# A nanobody at the surface of a YcfA-like protein

## The starting design and its pose

The starting design was a nanobody (VHH) of 122 residues, modelled with all three complementarity-determining regions (CDRs) against a largely helical surface of a YcfA-like protein from Actinomycetota. Every structure and binding outcome described here was computed rather than measured.

Target sequence: MPIDYPSMKASDLIRILRGLGYEIDRAKGSHKRMKAKGRPPLTFAFHDGQNVPPGLVKKILTKDIGLSEEDIRDILGQK

Starting nanobody: QVQLVESGGGMVQPGGSLRLSCAASGFPLSEYYMSWVRRAPGKGPEWVSTIFSVTGTIYYADSVKGRFTISRDNAKNTLYLQMNSLKPEDTALYYCARAFYIGPGKMGFDHWGQGTQVTVSS

In silico complex, binder last:
């Protein structure tokens, strides 16, 4: 079955990214840069209460980070 | 600044129970994956359990499934391990660790506590 990408608050997305080893490296206003050893750096501009739509969640996890479907099922709890 | 302090270890007979606690400071527990890892005498580290931050998904090593329960209290910033039906092979130094996902079946750890000793002996 296809992965069901949820919308989520930016604070929840940051928590998922911390679970992948990311930490905020630099913040300037609403812009955050996050880095993790062995993973590409990420930049995004959301305040914590802002909703991140499913398409953007998908893009970040698949295209920007490069996670496999198995990784994403583990992270989102969708077996 | 980041600090993990385990407590609740002790001596117990086979079949007994213990509850371990891990007090976290310097970071909110709710933001990170958290694990219990143990080191038995003369052995390397053995992963015990992990709880994921957002989903609350929980994983256990096969050797402890059905006997151990990981949980957390975000308001107290504390991680727990309830250990029931303890066996001599559960004797180990138990560590609380801040975890991150590497891949299927693989976790990394960036901060550790000092450990709390659990001894199961008749």
């Amino acid at each position: 079955m296809p992965i069901d990408y949820p919308s989520m608050k930016a604070s929840d997305l940051i928590r998922i990214l911390r679970g992948l080893g990311y930490e905020i490296d630099r913040a300037k206003g609403s812009h955050k840069r996050m880095k993790a050893k062995g993973r590409p750096p990420l930049t995004f501009a959301f305040h914590d209460g802002q909703n991140v739509p499913p398409g953007l969640v998908k893009k970040i996890l698949t295209k920007d980070i490069g996670l496999s479907e198995e990784d994403i099922r583990d992270i989102l709890g969708q077996k | 600044q980041v600090q993990l302090v385990e407590s609740g270890g002790g001596m117990v007979q086979p079949g007994g129970s213990l509850r371990l606690s891990c007090a976290a400071s310097g970071f909110p527990l709710s933001e990170y994956y958290m694990s219990w890892v143990r080191r038995a005498p003369g052995k390397g580290p053995e992963w015990v359990s992990t709880i994921f931050s957002v989903t609350g998904t929980i994983y256990y090593a096969d050797s402890v499934k059905g006997r151990f329960t990981i949980s957390r209290d975000n308001a107290k910033n504390t991680l727990y391990l309830q250990m029931n039906s303890l066996k001599p092979e559960d004797t180990a130094l138990y560590y609380c660790a801040r975890a991150f996902y590497i891949g299927p079946g693989k976790m990394g750890f960036d901060h550790w506590g000092q450990g709390t000793q659990v001894t199961v002996s008749s």

Residues are numbered sequentially along each chain, without an antibody numbering scheme. In CDR1, the backbone of S30 hydrogen-bonded to target R15, while E31 lay against that arginine and formed a salt bridge with target R18. Binder Y32 rested on and hydrogen-bonded to target R18 and E23, and Y33 covered target G19. In CDR2, S53 hydrogen-bonded to target R15, F52 met target I75, V54 sat against target D12, R15 and I16, and T55 touched target L76. Framework R72 brought a like charge close to target R15.

In CDR3, R98 formed a salt bridge with target E23, F100 lay over target G21, and P104 rested on target E70. Binder Y101 spanned target G19, L20, R39, D71, D74 and I75. Each round introduced one or two mutations into the best design so far, termed the incumbent, and was judged against it.

## CDR1 beside target R15 and G19

In round 1, the S30G variant's predicted engagement with the target remained about steady. Glycine kept no persistent target contact, so the backbone hydrogen bond to target R15 disappeared, but binder E31 gained a salt bridge with the same arginine. One interaction may have offset the other. The starting design remained the incumbent.

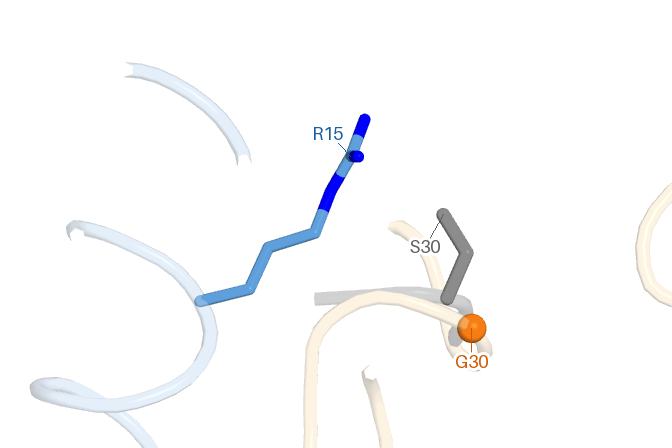
S30G beside target R15, with the old side chain in gray, the new one in orange and target residues in blue. Only one of the repeated predictions is pictured each time, with dashes for its possible hydrogen bonds; the discussion ignores those that don't recur across predictions.

Following Y33N in round 2, computed binding was essentially unaltered, and the mutation was not kept. Where the tyrosine had covered target G19, asparagine hydrogen-bonded to its backbone. Binder F100 also gained contact with target L20, while S53 lost its bond to the backbone of target R15. Glycine leaves its main chain accessible, which may explain why either a ring or a small amide could be accommodated.

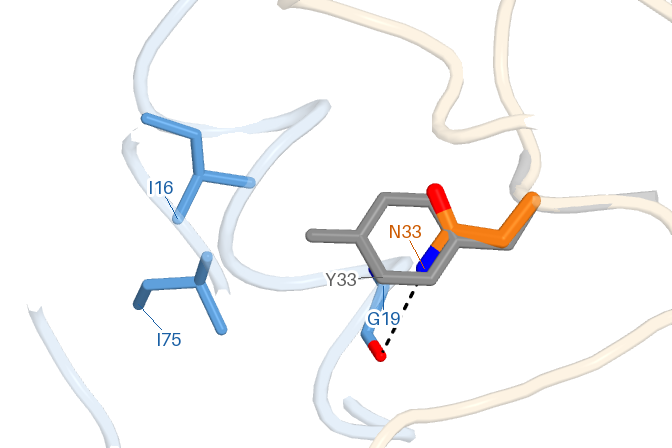
Y33N with target I16, G19 and I75.

With S30W in round 3, the binder was expected to bind the target more avidly, and this variant became the incumbent. Tryptophan only grazed target R15, giving up the serine's backbone hydrogen bond. Binder E31 gained a salt bridge with that arginine, and S53 lost its bond to the arginine's backbone. The same salt bridge had appeared with S30G to no net benefit, so the contacts did not fully explain the improvement.

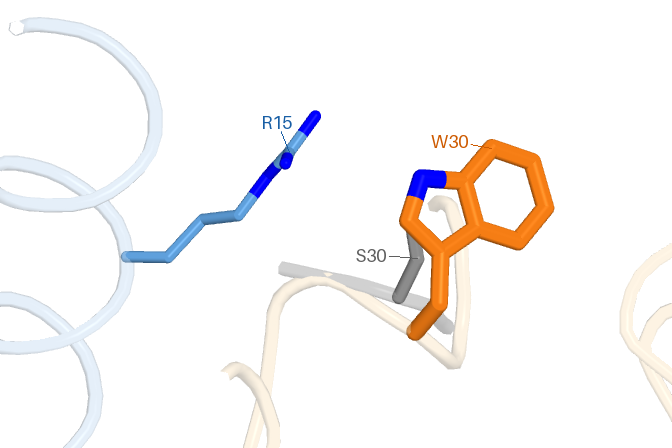
S30W beside target R15.

## CDR3 and its surroundings

In round 4, the L29V and G103R variant's modelled engagement with the target intensified, and both mutations were carried forward. Position 29, in CDR1, had no lasting target contact as leucine or valine. Position 103, in CDR3, only brushed target D71 before and after. An arginine might complement the acidic patch of target E70, D71 and D74 at a distance, but no new salt bridge appeared, and neither mutation could be credited alone.

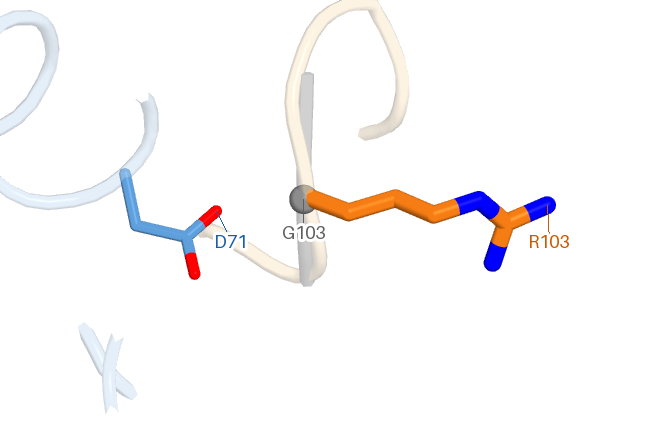
G103R beside target D71.

Following P104K in round 5, predicted binding was little changed, and the incumbent stood. Lysine lay against target E70 as proline had, and added a backbone hydrogen bond to target D71. Binder S30W's tryptophan and S53 gained backbone hydrogen bonds to target R15, but E31 lost its salt bridge there and the positive charge of binder R72 drew near. These gains and losses may have cancelled.

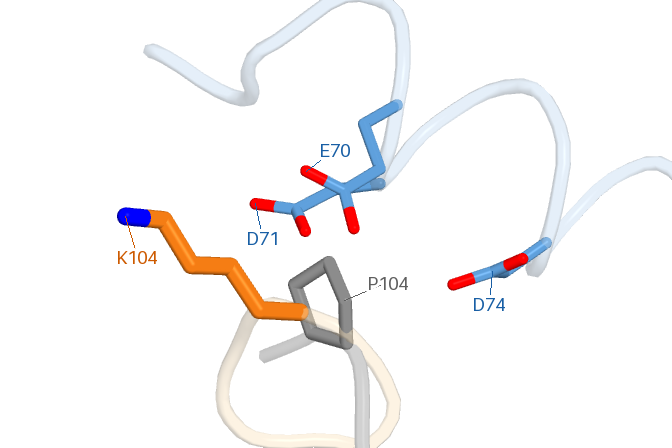
P104K with target E70, D71 and D74.

With F100L in round 6, the binder was predicted to bind far less avidly, and phenylalanine was retained. The ring had lain over target G21, whereas the leucine variant could not be placed reliably on the target, leaving its contacts unknown. A flat aromatic face can fit closely over the exposed backbone of a loop glycine. Leucine is also hydrophobic, but its smaller, branched shape probably could not reproduce that fit.

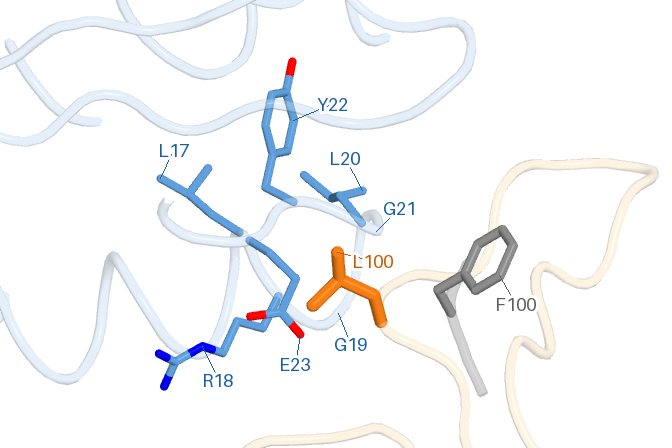
F100L laid onto the earlier design's pose, with target L17, R18, G19, L20, G21, Y22 and E23.

In round 7, the P104H variant's computed engagement stayed roughly level, so proline was kept. Histidine replaced the packing against target E70 with a hydrogen bond and made a backbone hydrogen bond to target D71, while binder F52 gained contact with target I75. Replacing proline frees a backbone amide, which may explain why lysine and histidine both bonded to target D71. Such bonds compete with water and need not yield a net gain.

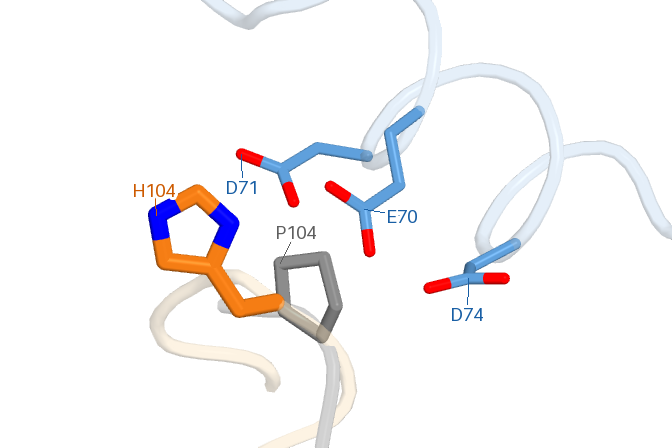
P104H with target E70, D71 and D74.

## CDR1 and CDR2 around the target's arginines

Following E31Y and T55G in round 8, predicted binding was greatly reduced, and neither mutation was adopted. Tyrosine lay against target R15 and R18 but could not replace the glutamate's salt bridges with them. Glycine scarcely reached target L76, on which threonine had rested. Binder V54 also lost contact with target D12, while F52 gained contact with target G19. Lost charge pairing and looser CDR2 packing were both plausible causes, and this round could not separate them.

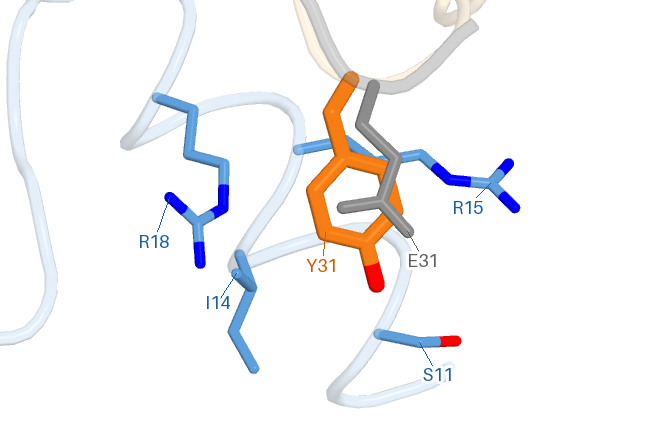
E31Y with target S11, I14, R15 and R18.

With E31D in round 9, the binder was expected to hold the target more tightly, and the variant became the incumbent. Like glutamate, aspartate lay against target R15 and formed salt bridges with target R15 and R18. The only other change, the approach of binder D110 to the similarly charged target E23, would ordinarily be unfavorable. The contacts therefore left the gain unexplained, although a shorter side chain may lose less freedom when fixed in the same salt bridges.

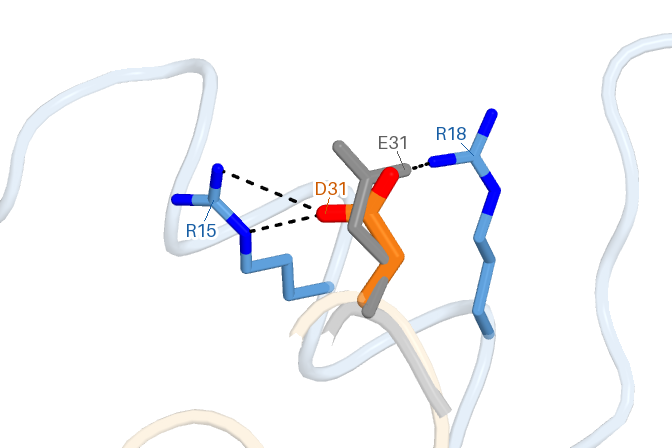
E31D with target R15 and R18.

In round 10, the W30Y variant's predicted engagement held about steady, and tryptophan stayed. Tyrosine settled against target R15, which tryptophan had only skimmed. Aromatic rings often associate favorably with arginine, but closer contact at this position apparently added little.

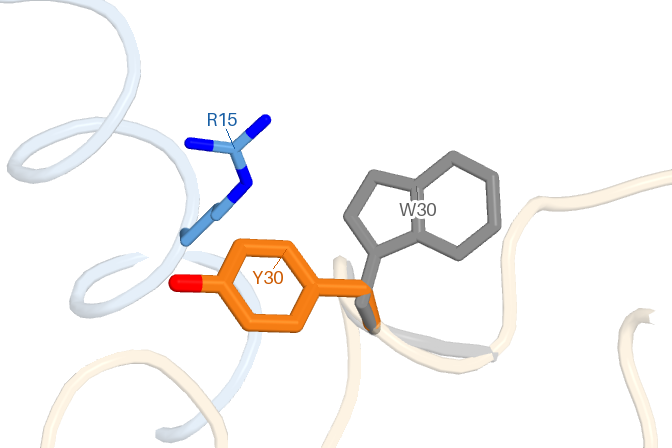
W30Y beside target R15.

## The margins of CDR1 and CDR2

Following I58T in round 11, modelled binding was effectively unaltered, and the incumbent was retained. Neither isoleucine nor threonine made sustained contact with the target from this CDR2 position. The smaller, more polar side chain presumably lay too far from the interface to matter.

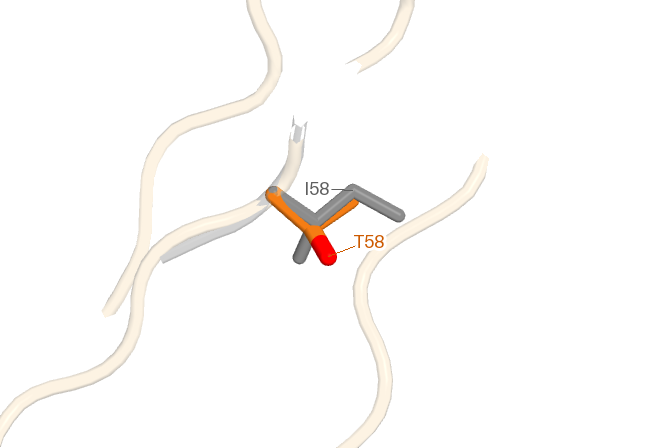
I58T, with no target residue near enough to be drawn.

With P28A in round 12, the binder was predicted to bind much as before, and the mutation was set aside. This CDR1 position had no stable target contact with either residue. Proline restricts the backbone more than alanine does, but that restraint did not appear necessary here.

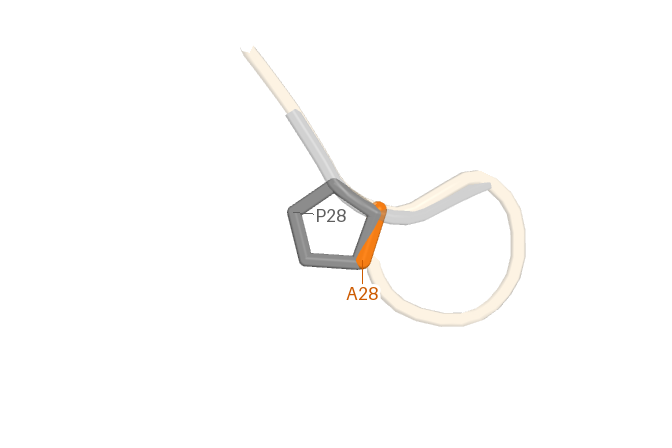
P28A, with no target residue close enough to be shown.

In round 13, the W30G variant's computed engagement remained roughly the same, leaving the incumbent in place. Glycine, like tryptophan, made only glancing contact with target R15, and binder D110 was no longer close to target E23. That the whole side chain could be removed argued against a direct anchoring role for tryptophan. Its benefit in round 3 may have depended on the sequence around it at that stage.

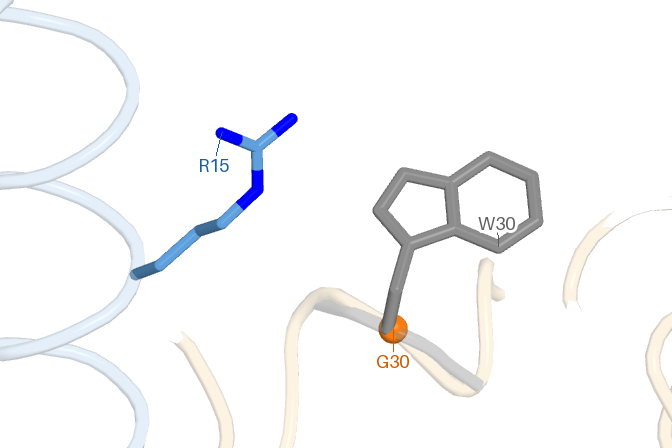
W30G beside target R15.

## The surface around target G19, I75 and L76

Following Y33I in round 14, predicted binding was again about the same, and tyrosine was kept. Isoleucine covered target G19 as the aromatic ring had. Together with Y33N, this suggested that position 33 could meet the glycine through quite different chemistries.

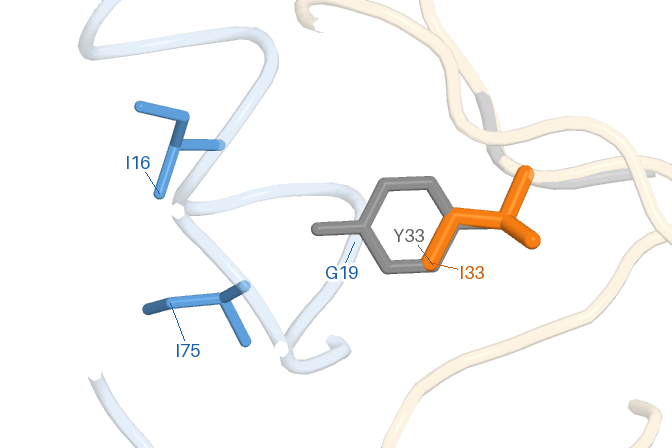
Y33I with target I16, G19 and I75.

With Y33H and Y101M in round 15, the binder was expected to bind far less avidly, and both mutations were discarded. No dependable model of the complex emerged. In the incumbent, Y33 had covered target G19, while Y101 had nestled against target L20, D71, D74 and I75. The backbone of Y101 had hydrogen-bonded to target R39 and the main chain of target G19, and its side chain to target D71 and D74. Methionine lacks both the ring and the hydroxyl. Given the earlier tolerance at position 33, Y101M was the likelier cause, although neither mutation was tested alone.

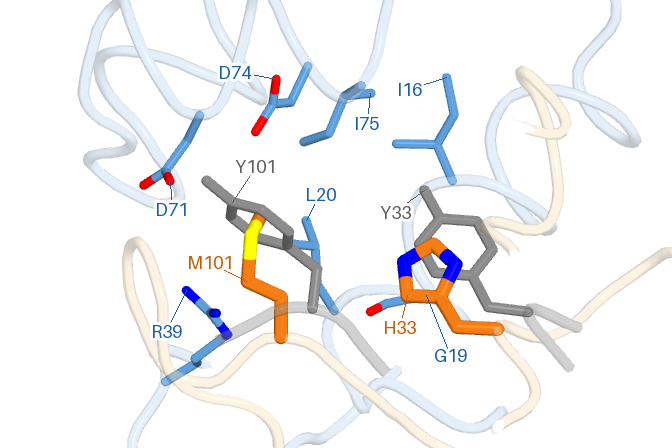
Y101M and Y33H with target I16, G19, L20, R39, D71, D74 and I75.

In round 16, the T55I variant's predicted engagement weakened, and threonine was retained. Isoleucine still rested on target L76, but neighboring binder V54 lost contact with target D12, as it had in the variant containing T55G. Threonine's modest size and polarity may help seat CDR2 in a way that neither replacement matched.

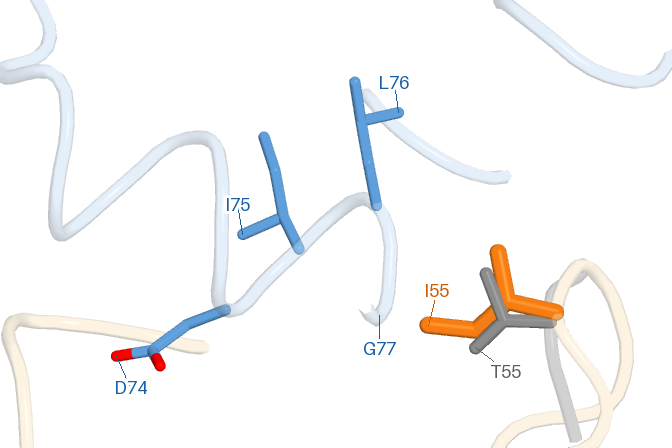
T55I with target D74, I75, L76 and G77.

## The interface as a whole

The best design was the incumbent established in round 9, carrying L29V, S30W, E31D and G103R. Its predicted binding was far better than that of the starting design, and its interface was modelled with confidence.

Final nanobody: QVQLVESGGGMVQPGGSLRLSCAASGFPVWDYYMSWVRRAPGKGPEWVSTIFSVTGTIYYADSVKGRFTISRDNAKNTLYLQMNSLKPEDTALYYCARAFYIRPGKMGFDHWGQGTQVTVSS

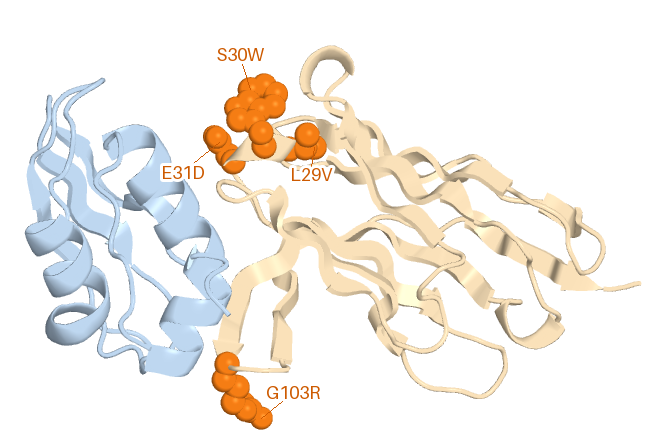
The whole final complex, with the target in pale blue, the binder in pale orange and the side chains that differ from the start as orange spheres.

The predictions favored a binder that paired with the target's charges and laid aromatic rings across the surface between them. In CDR1, this meant an acid at position 31, preferably aspartate, facing target R15 and R18. Binder Y32 against target R18 and E23, and R98 paired with target E23, completed that region, although neither was varied. In CDR3, the models favored phenylalanine at 100 over target G21 and tyrosine at 101, whose ring met target L20 and I75 and whose hydroxyl could reach target D71 and D74. The backbones of Y101 and I102 bonded to target R39. In CDR2, the preferred arrangement kept threonine at 55 against target L76 and the compact V54 against target D12, R15 and I16.

Binder V29 and R103 were supported only as a pair, and W30 helped when introduced but later proved replaceable. Positions 28, 33, 58 and 104 tolerated the single substitutions tried without improving. The predictions argued against leucine at 100, isoleucine at 55, removal of the acid at 31 together with the side chain at 55, and the combination of histidine at 33 with methionine at 101.